Designing a minibinder against an Imm33-like protein

The target is an Imm33-like domain-containing protein from Pseudoduganella armeniaca.

Target sequence: MQEIRCPFVACDLNMKVGIARNVREGARPIHGVRIVPDAAISGWFFWGGEEAPSDDPDFYLPLHGVHLYEWAPLVLPYLGLAPGWRFIVTEEYEDVYHGAGLD

Starting minibinder, 94 residues: QIPPLTYEEIREIVEEFGEEEALRLFVKLLQAQGFKVSEEEFIEMFERMLKAKDDEDEDRADWIVIAIAIILRAFEIARTDDRRYARKKLKKGD

Folding the sequences together gives this model.
């Protein structure tokens, strides 16, 4: 059986990502991490800036994946990365790598 | 290391104990794993995520589980930060 794949256009309309407010506000770089998907949760988490992600109550918001086109189009090319993979991107910088302990 | 709670496990706890007591249990779970988070801080995160609900077609019961799952996973992700970008910036002197 073929795995369910979730390309942004075809299968992500109902799945959720976690996205920090500062990504929508234009913070750079954008970091992304993919953890194992589960039910309606795609496993993608994104945040912006040079600092570590925060546990501030407003740091992450749930978002339907379809809205990434509007909120953070820069992350779209990376949505097919497997669990355990991460990226750090700007318009002029790209770093894609495997992060220990996330898969 | 304890595997993160699944969506179904979170839903079962919320259904069994009710929203208020389930939130307290999740805070104690985080604290037992070494996270420094108070009950008040966790409830505040949860309440803000409830207010961020799209208001369209999402069932509230499902949104509660989604919100909790995202909070719990966000704590795990923060613990794995490797400061990769900041270290590269310092090495370049920029």
């Amino acid at each position: 059986m073929q795995e369910i794949r979730c390309p942004f256009v075809a299968c992500d309309l109902n799945m959720k990502v976690g996205i920090a407010r500062n990504v929508r506000e234009g913070a750079r770089p954008i970091h992304g991490v993919r953890i194992v998907p589960d039910a309606a949760i795609s496993g993608w988490f994104f945040w912006g800036g040079e600092e570590a992600p925060s546990d501030d109550p407003d740091f992450y918001l749930p978002l339907h994946g379809v809205h990434l086109y509007e909120w953070a189009p820069l992350v779209l090319p990376y949505l097919g990365l497997a669990p355990g993979w991460r990226f750090i991107v700007t318009e002029e910088y790209e770093d894609v790598y495997h992060g220990a302990g996330l898969d | 290391q304890i595997p993160p709670l699944t969506y179904e496990e979170i839903r079962e706890i919320v259904e069994e104990f009710g929203e208020e007591e389930a939130l307290r249990l999740f805070v104690k779970l985080l604290q037992a794993q070494g996270f420094k988070v108070s009950e008040e801080e966790f409830i505040e995160m949860f309440e803000r995520m409830l207010k961020a609900k799209d208001d369209e077609d999402e069932d509230r019961a499902d949104w509660i589980v989604i919100a909790i799952a995202i909070i719990l996973r966000a704590f795990e992700i923060a613990r794995t930060d490797d400061r990769r970008y900041a270290r590269k910036k310092l090495k370049k002197g920029d």

The target's site centers on a hydrophobic surface formed by strand residues Val33, Phe45, Trp47 and Pro62 and loop residues Ile35, Ile41 and Tyr60. The binder lays helix 4 across this surface, helix 3 against an acidic target loop around Pro57, and helix 5 near target Ile88 and Asp95. Every structure and binding effect described here is computed, and none is measured.

Binder Ala78, in helix 4, rests against target Pro53; what does the larger side chain of A78F do? Predicted binding is about unchanged, so alanine stays. The ring reaches target Tyr60 as well as Pro53, but binder Phe75 loses target Asp55, and the two effects may cancel.

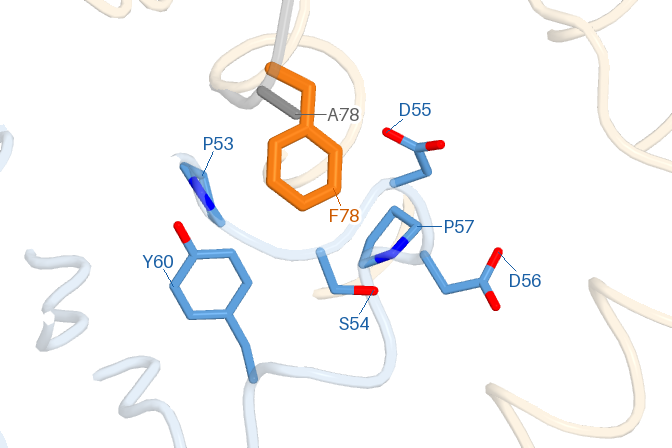
A78F near target Pro53, Asp55 and Tyr60, with the old side chain gray, the new one orange and target residues blue. Here and below, any dashes link polar atoms that lie close in one sampled model; the text goes by what most predictions agree on, which may be fewer bonds.

What about A74G, which removes a helix 4 methyl group that touches target Tyr60? Predicted binding is improved, and this becomes the best design so far. Gly74 only grazes target Phe45 and Tyr60, while binder Asp55 gains a salt bridge to target Lys16. Glycine usually costs helix stability, but here it may let the helix settle more comfortably against the aromatic surface.

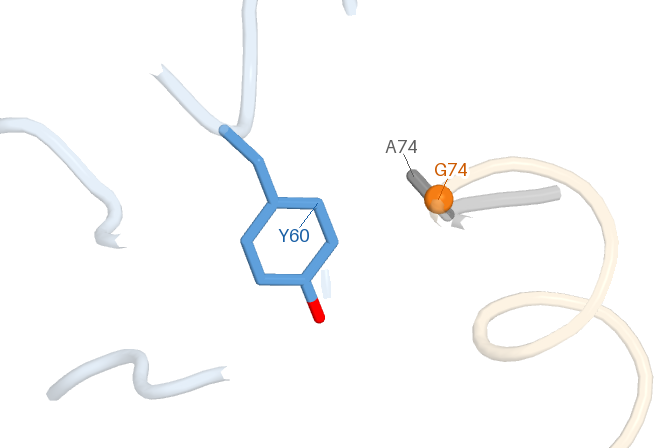
A74G beside target Tyr60.

Binder Tyr7, in helix 1, touches target Ala39 and Ile41 and makes a backbone hydrogen bond to Asp38; what follows when Y7F removes its hydroxyl? The calculation disfavors the change. The backbone bond survives, but the Ile41 contact and the salt bridge from binder Asp55 disappear, suggesting that the hydroxyl helps position the binder.

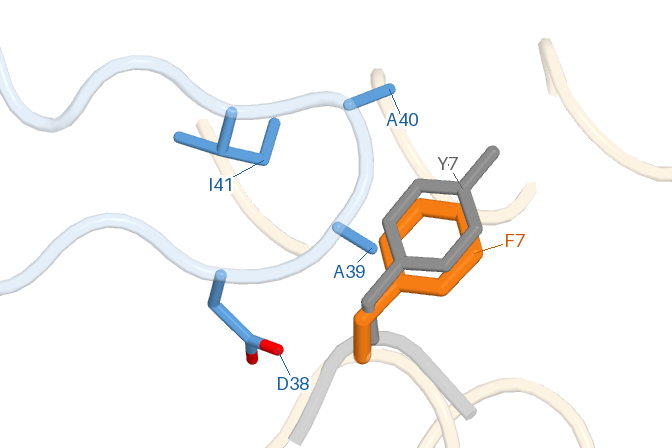
Y7F beside target Asp38, Ala39 and Ile41.

Binder Lys53 sits in a loop with no steady target contact; how does K53S fare? It is expected to enhance affinity and is carried forward. Serine brushes target Pro62, and binder Asp82 gains a salt bridge to target Arg86. The local contact is too slight to explain the gain.

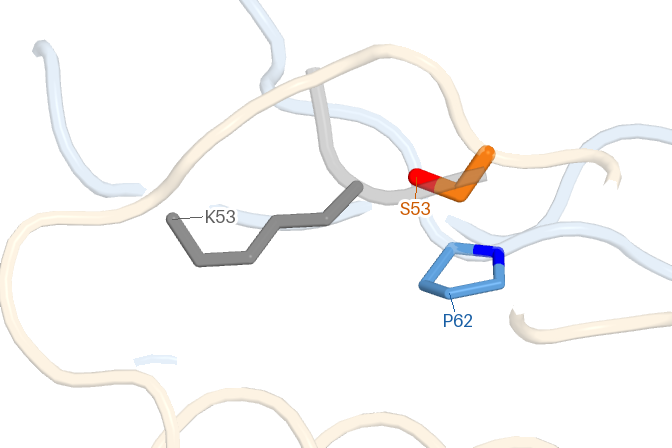
K53S near target Pro62.

Binder Arg73, in helix 4, touches target Ile35 and Phe45 and pairs with Asp38. Binder loop residue Asp81 meets target Pro53, and Tyr85 in helix 5 covers target Pro29, His31, Glu50 and Ile88. What do R73L, D81E and Y85R do together? Predicted binding is greatly reduced. Leu73 keeps the packing but loses the salt bridge, and Arg85 shifts toward target Glu50, Glu51 and Ala52. These losses may outweigh the new bridge from Glu81 to target Arg86, though no single change can be blamed.

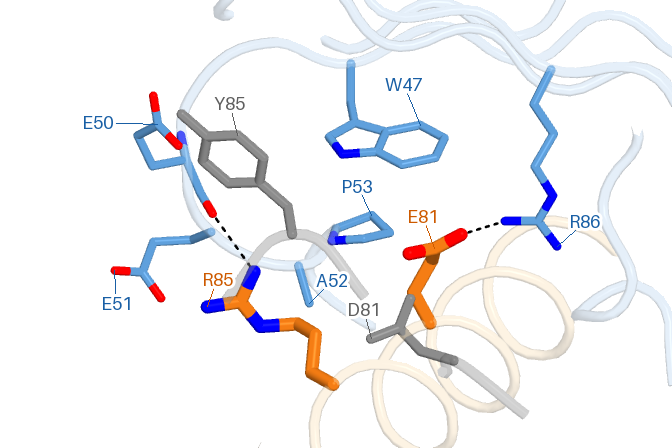
Y85R and D81E near target Trp47, Glu50 and Arg86, with the old binder laid onto the new pose.

Binder Tyr7 lies by target Asp38 and Ala39, Ala52 in helix 3 by target Leu61, and loop residue Asp55 by target His64; what comes of Y7F, A52F and D55G? The set is predicted to be deleterious. Phe52 moves to target Leu63, Gly55 loses its contact, and binder Arg48 no longer pairs with target Asp58. Y7F, already disfavored alone, may contribute.

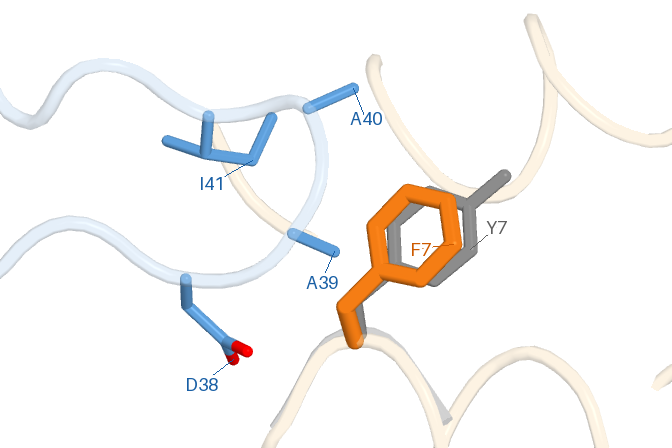
Y7F with target residues Asp38 through Ile41.

Binder Phe42, in helix 3, meets target Pro57, and Ile66 in helix 4 meets target Lys16 and Ile41. Arg84, in helix 5, lies on target Ile88 and Tyr97 and pairs with Asp95. How are F42Y, I66V and R84I received? They are strongly disfavored by the calculation, which finds no reliable bound arrangement. Isoleucine cannot make arginine's salt bridge, but the cause remains uncertain.

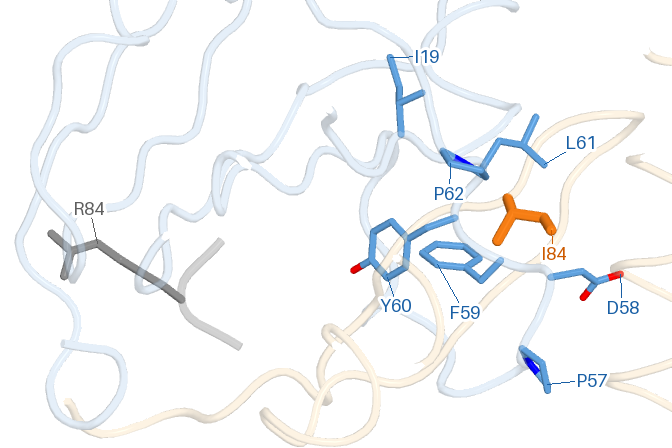
R84I, with the variant laid onto the earlier pose and target Pro57, Tyr60 and Pro62 drawn.

In helix 4, binder Trp63 touches target Pro62, and Ile70 touches target Gly18, Ile41, Phe45 and Pro62. Binder loop residue Lys89 pairs with target Glu50. What happens with W63F, I70Q and K89H? The combination is predicted to be roughly neutral and is not kept. Phe63 retains its contact, Gln70 holds target Ile41 and Phe45, and His89 moves to target Tyr93. Enough packing apparently remains.

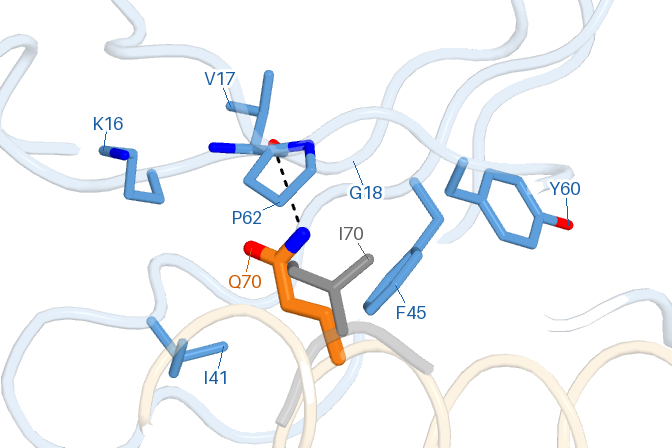
I70Q among target Gly18, Ile41, Phe45 and Pro62.

Binder Asp81 touches target Pro53, its loop neighbor Asp82 bonds to target Arg86 and Tyr97, and Tyr85 covers the patch around target His31 and Ile88; what do D81F, D82M and Y85M bring? Predicted binding is much the same, and the changes are set aside. Phe81 lies against target Trp47, Pro53 and Arg86, Met82 against target Asp55, and Met85 against target Ala52. New packing may balance the lost contacts.

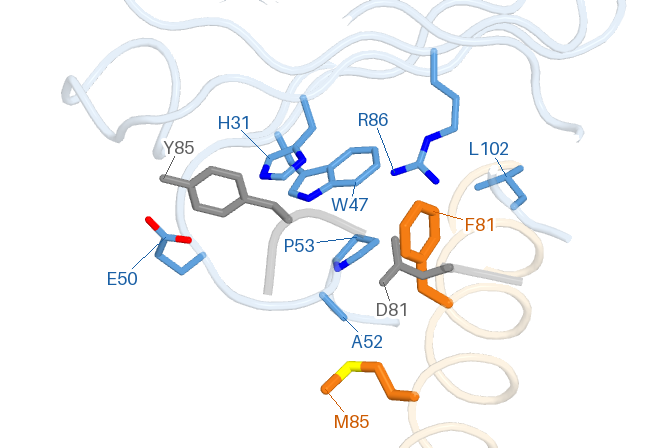
D81F and Y85M near target His31, Trp47, Ala52 and Arg86.

Binder loop residue Phe35 rests on target Pro57; how does the larger ring of F35W compare? It is expected to reduce affinity. Tryptophan keeps the proline contact, but binder Asp81, Arg84 and Tyr85 all lose some packing, perhaps because the added bulk shifts the binder.

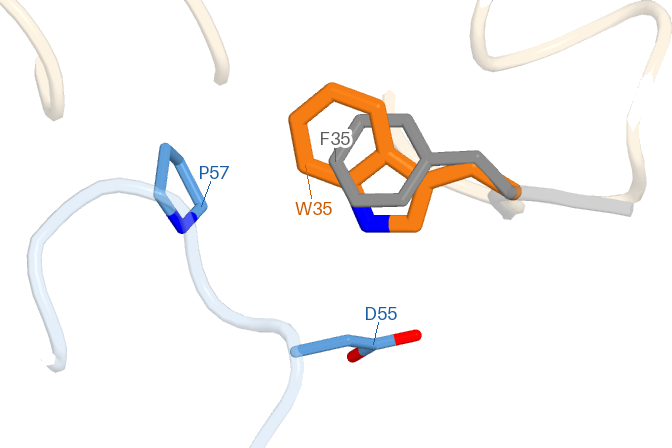
F35W beside target Asp55 and Pro57.

Binder Gly74 only skims target Phe45 and Tyr60; what does G74V do there? Predicted binding is sharply reduced. Valine contacts both rings, but binder Phe35, Met45 and Ile70 lose target Pro57, Asp58 and Gly18, respectively. With glycine favored over both alanine and valine, the likely reason is that a side chain here props the helix away from its preferred position.

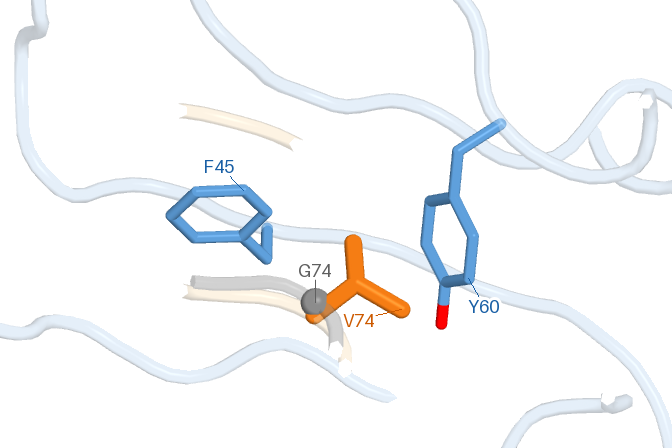
G74V against target Phe45 and Tyr60.

Binder Ser53 brushes target Pro62; what is the effect of S53R? The change is predicted to be about neutral, so serine stays. Arginine finds no steady partner, although binder Asp54 gains contacts with target Leu63 and His64. Since arginine is tolerated, the earlier gain from replacing lysine is unlikely to reflect charge or length alone.

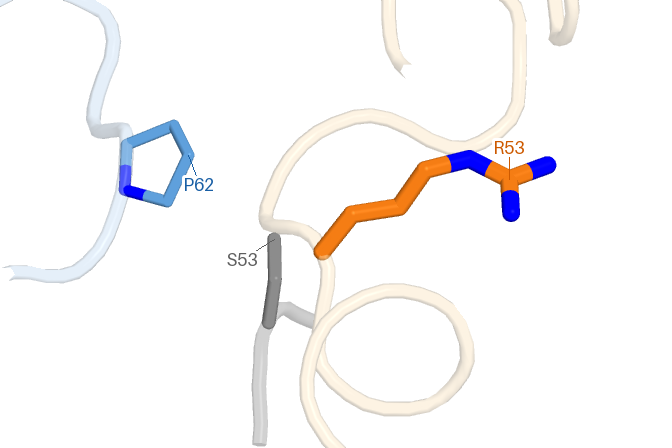
S53R near target Pro62.

Binder Tyr7 sits by target Asp38 and Ala39, Ile77 in helix 4 rests on target Ile35, Phe45 and Trp47, and Lys88 in helix 5 bonds to target Tyr93 and Asp95. Where do Y7L, I77A and K88V lead? Predicted binding is reduced. Leu7 keeps the backbone bond, but Ala77 reaches only target Phe45 and Val88 has no steady contact. Lost hydrophobic and polar contacts could both contribute.

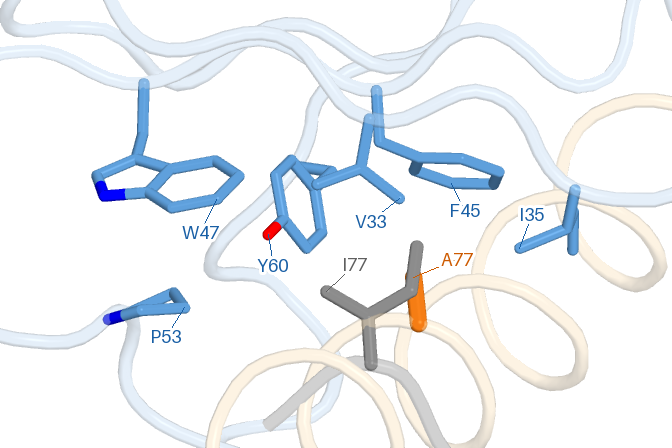
I77A among target Val33, Ile35, Phe45 and Trp47.

Along helix 4, binder Ile71 touches target Pro57, Arg73 meets target Ile35, Phe45 and Asp38, and Ala78 now touches target Asp55; what about I71Q, R73Q and A78G? Together they are predicted to be highly deleterious, and the binder cannot be placed with confidence. Lost packing, lost charge and a less stable helix are all possible causes.

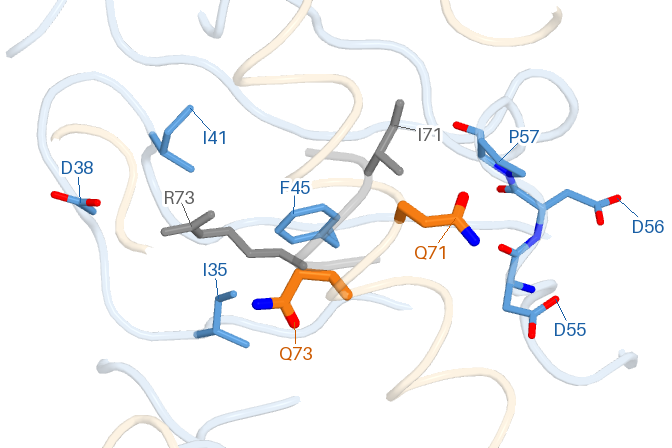
R73Q and I71Q near target Asp38, Phe45 and Pro57, with the variant laid onto the earlier pose.

Binder Phe35, Asp55 and Ala78 touch target Pro57, His64 and Asp55, respectively; how do F35L, D55E and A78F fare? The calculation favors them, giving a new best design so far. Leu35 keeps target Pro57, and Phe78 covers target Ser54 and Asp55. Glu55 hardly reaches target His64, but binder Glu56 and Glu58 now engage it. A78F alone is about neutral in the starting design, so the gain may depend on its companions or on the altered background.

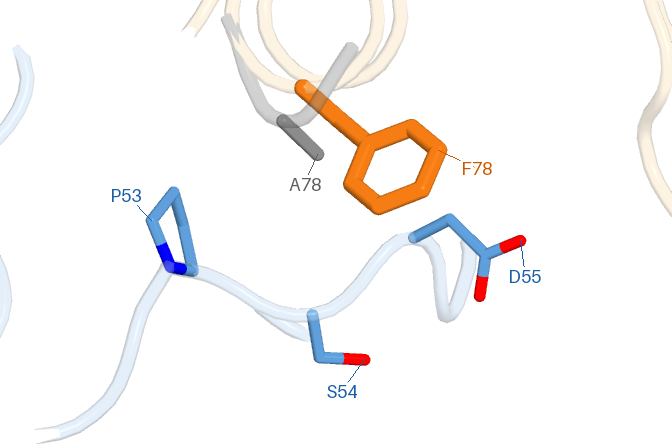
A78F beside target Pro53, Ser54 and Asp55.

With binder Phe78 on target Ser54 and Asp55, what does F78E do? Affinity is expected to fall. Glutamate places a negative charge beside target Asp55, and the salt bridges from binder Arg48 and Asp81 disappear. Repulsion from this acidic loop is a plausible cause.

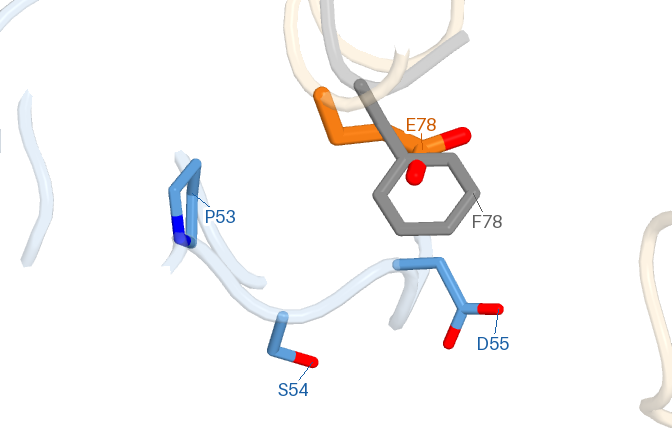
F78E beside target Ser54 and Asp55.

Binder Thr80, at the end of helix 4, lightly touches target Gly101 and Leu102; what comes of T80N? Predicted binding is essentially unchanged, and threonine stays. Asparagine rests on target Leu102 without altering other contacts, suggesting that either small polar residue suits this spot.

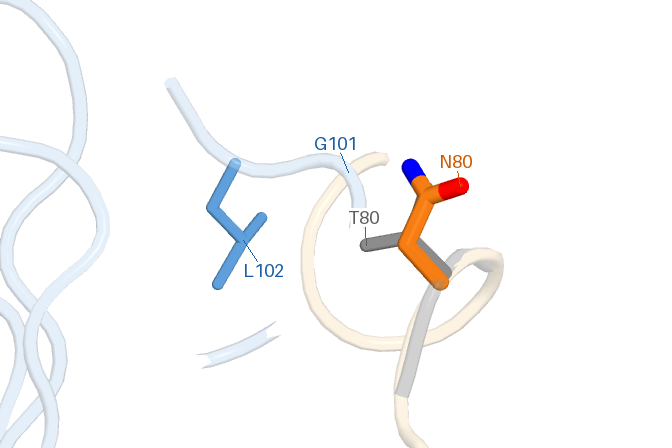
T80N near target Gly101 and Leu102.

Binder Ala52 lies against target Leu61; what does a charge do here, in A52E? The change is predicted to be about neutral and is not kept. Glutamate retains the contact and forms a salt bridge with target Arg21. The cost of stripping water from the charges may offset their attraction.

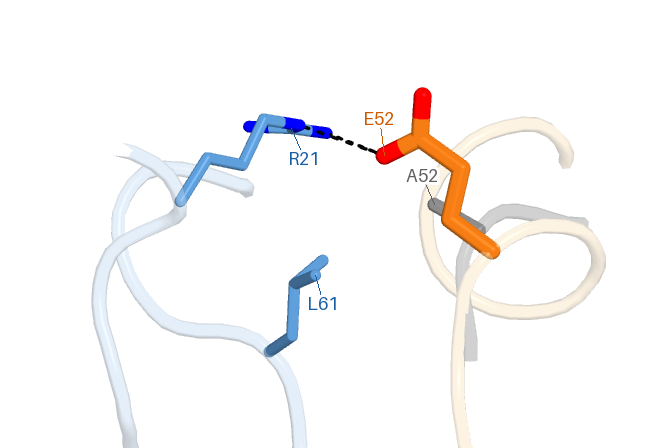
A52E with target Arg21 and Leu61.

Binder Trp63 now touches target Lys16, Pro62 and His64; what follows from W63Q? Predicted binding stays about level, and tryptophan is retained. Glutamine makes no steady contact, but binder Ile66 picks up target Ala40 and Pro62, which may compensate.

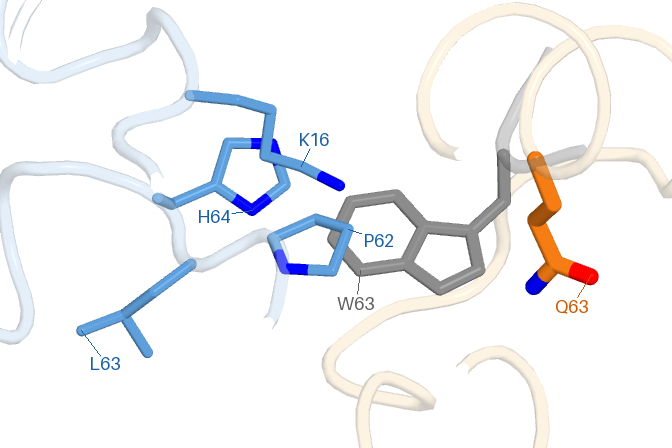
W63Q near target Lys16, Pro62 and His64.

The best design overall carries F35L, K53S, D55E, A74G and A78F. Its predicted binding is greatly improved over the start, and its interface is modelled with confidence.

Final sequence: QIPPLTYEEIREIVEEFGEEEALRLFVKLLQAQGLKVSEEEFIEMFERMLKASDEEDEDRADWIVIAIAIILRGFEIFRTDDRRYARKKLKKGD

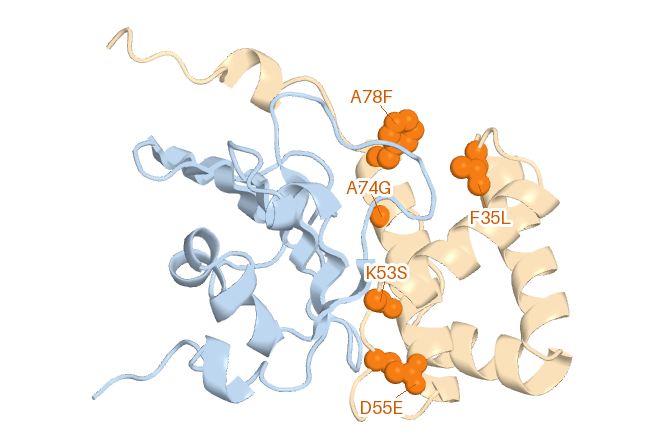
The whole final complex, with the target pale blue, the binder pale orange and side chains that differ from the start as orange spheres.

What, then, does this target want from a binder? The predictions favor a helix lying close against target Phe45 and Tyr60, with glycine at binder position 74. Around it, the best design places hydrophobic Ile66, Ile70 and Ile77, and pairs Arg73 with target Asp38. In helix 5, Tyr85 covers target His31 and Ile88, and Lys88 pairs with target Asp95. These supporting residues are changed only in groups, so their individual worth is uncertain, and glutamine at 70 is tolerated in one combination.

Toward the edges, the predictions favor tyrosine over phenylalanine at binder position 7, serine over lysine at 53, and Leu35, Glu55 and Phe78 as a set. Binder positions 52, 63 and 80 accept the polar replacements tried. The calculations argue against added bulk at 74, tryptophan at 35, a negative charge at 78 beside target Asp55, and combinations that strip the arginine from binder position 73 or 84.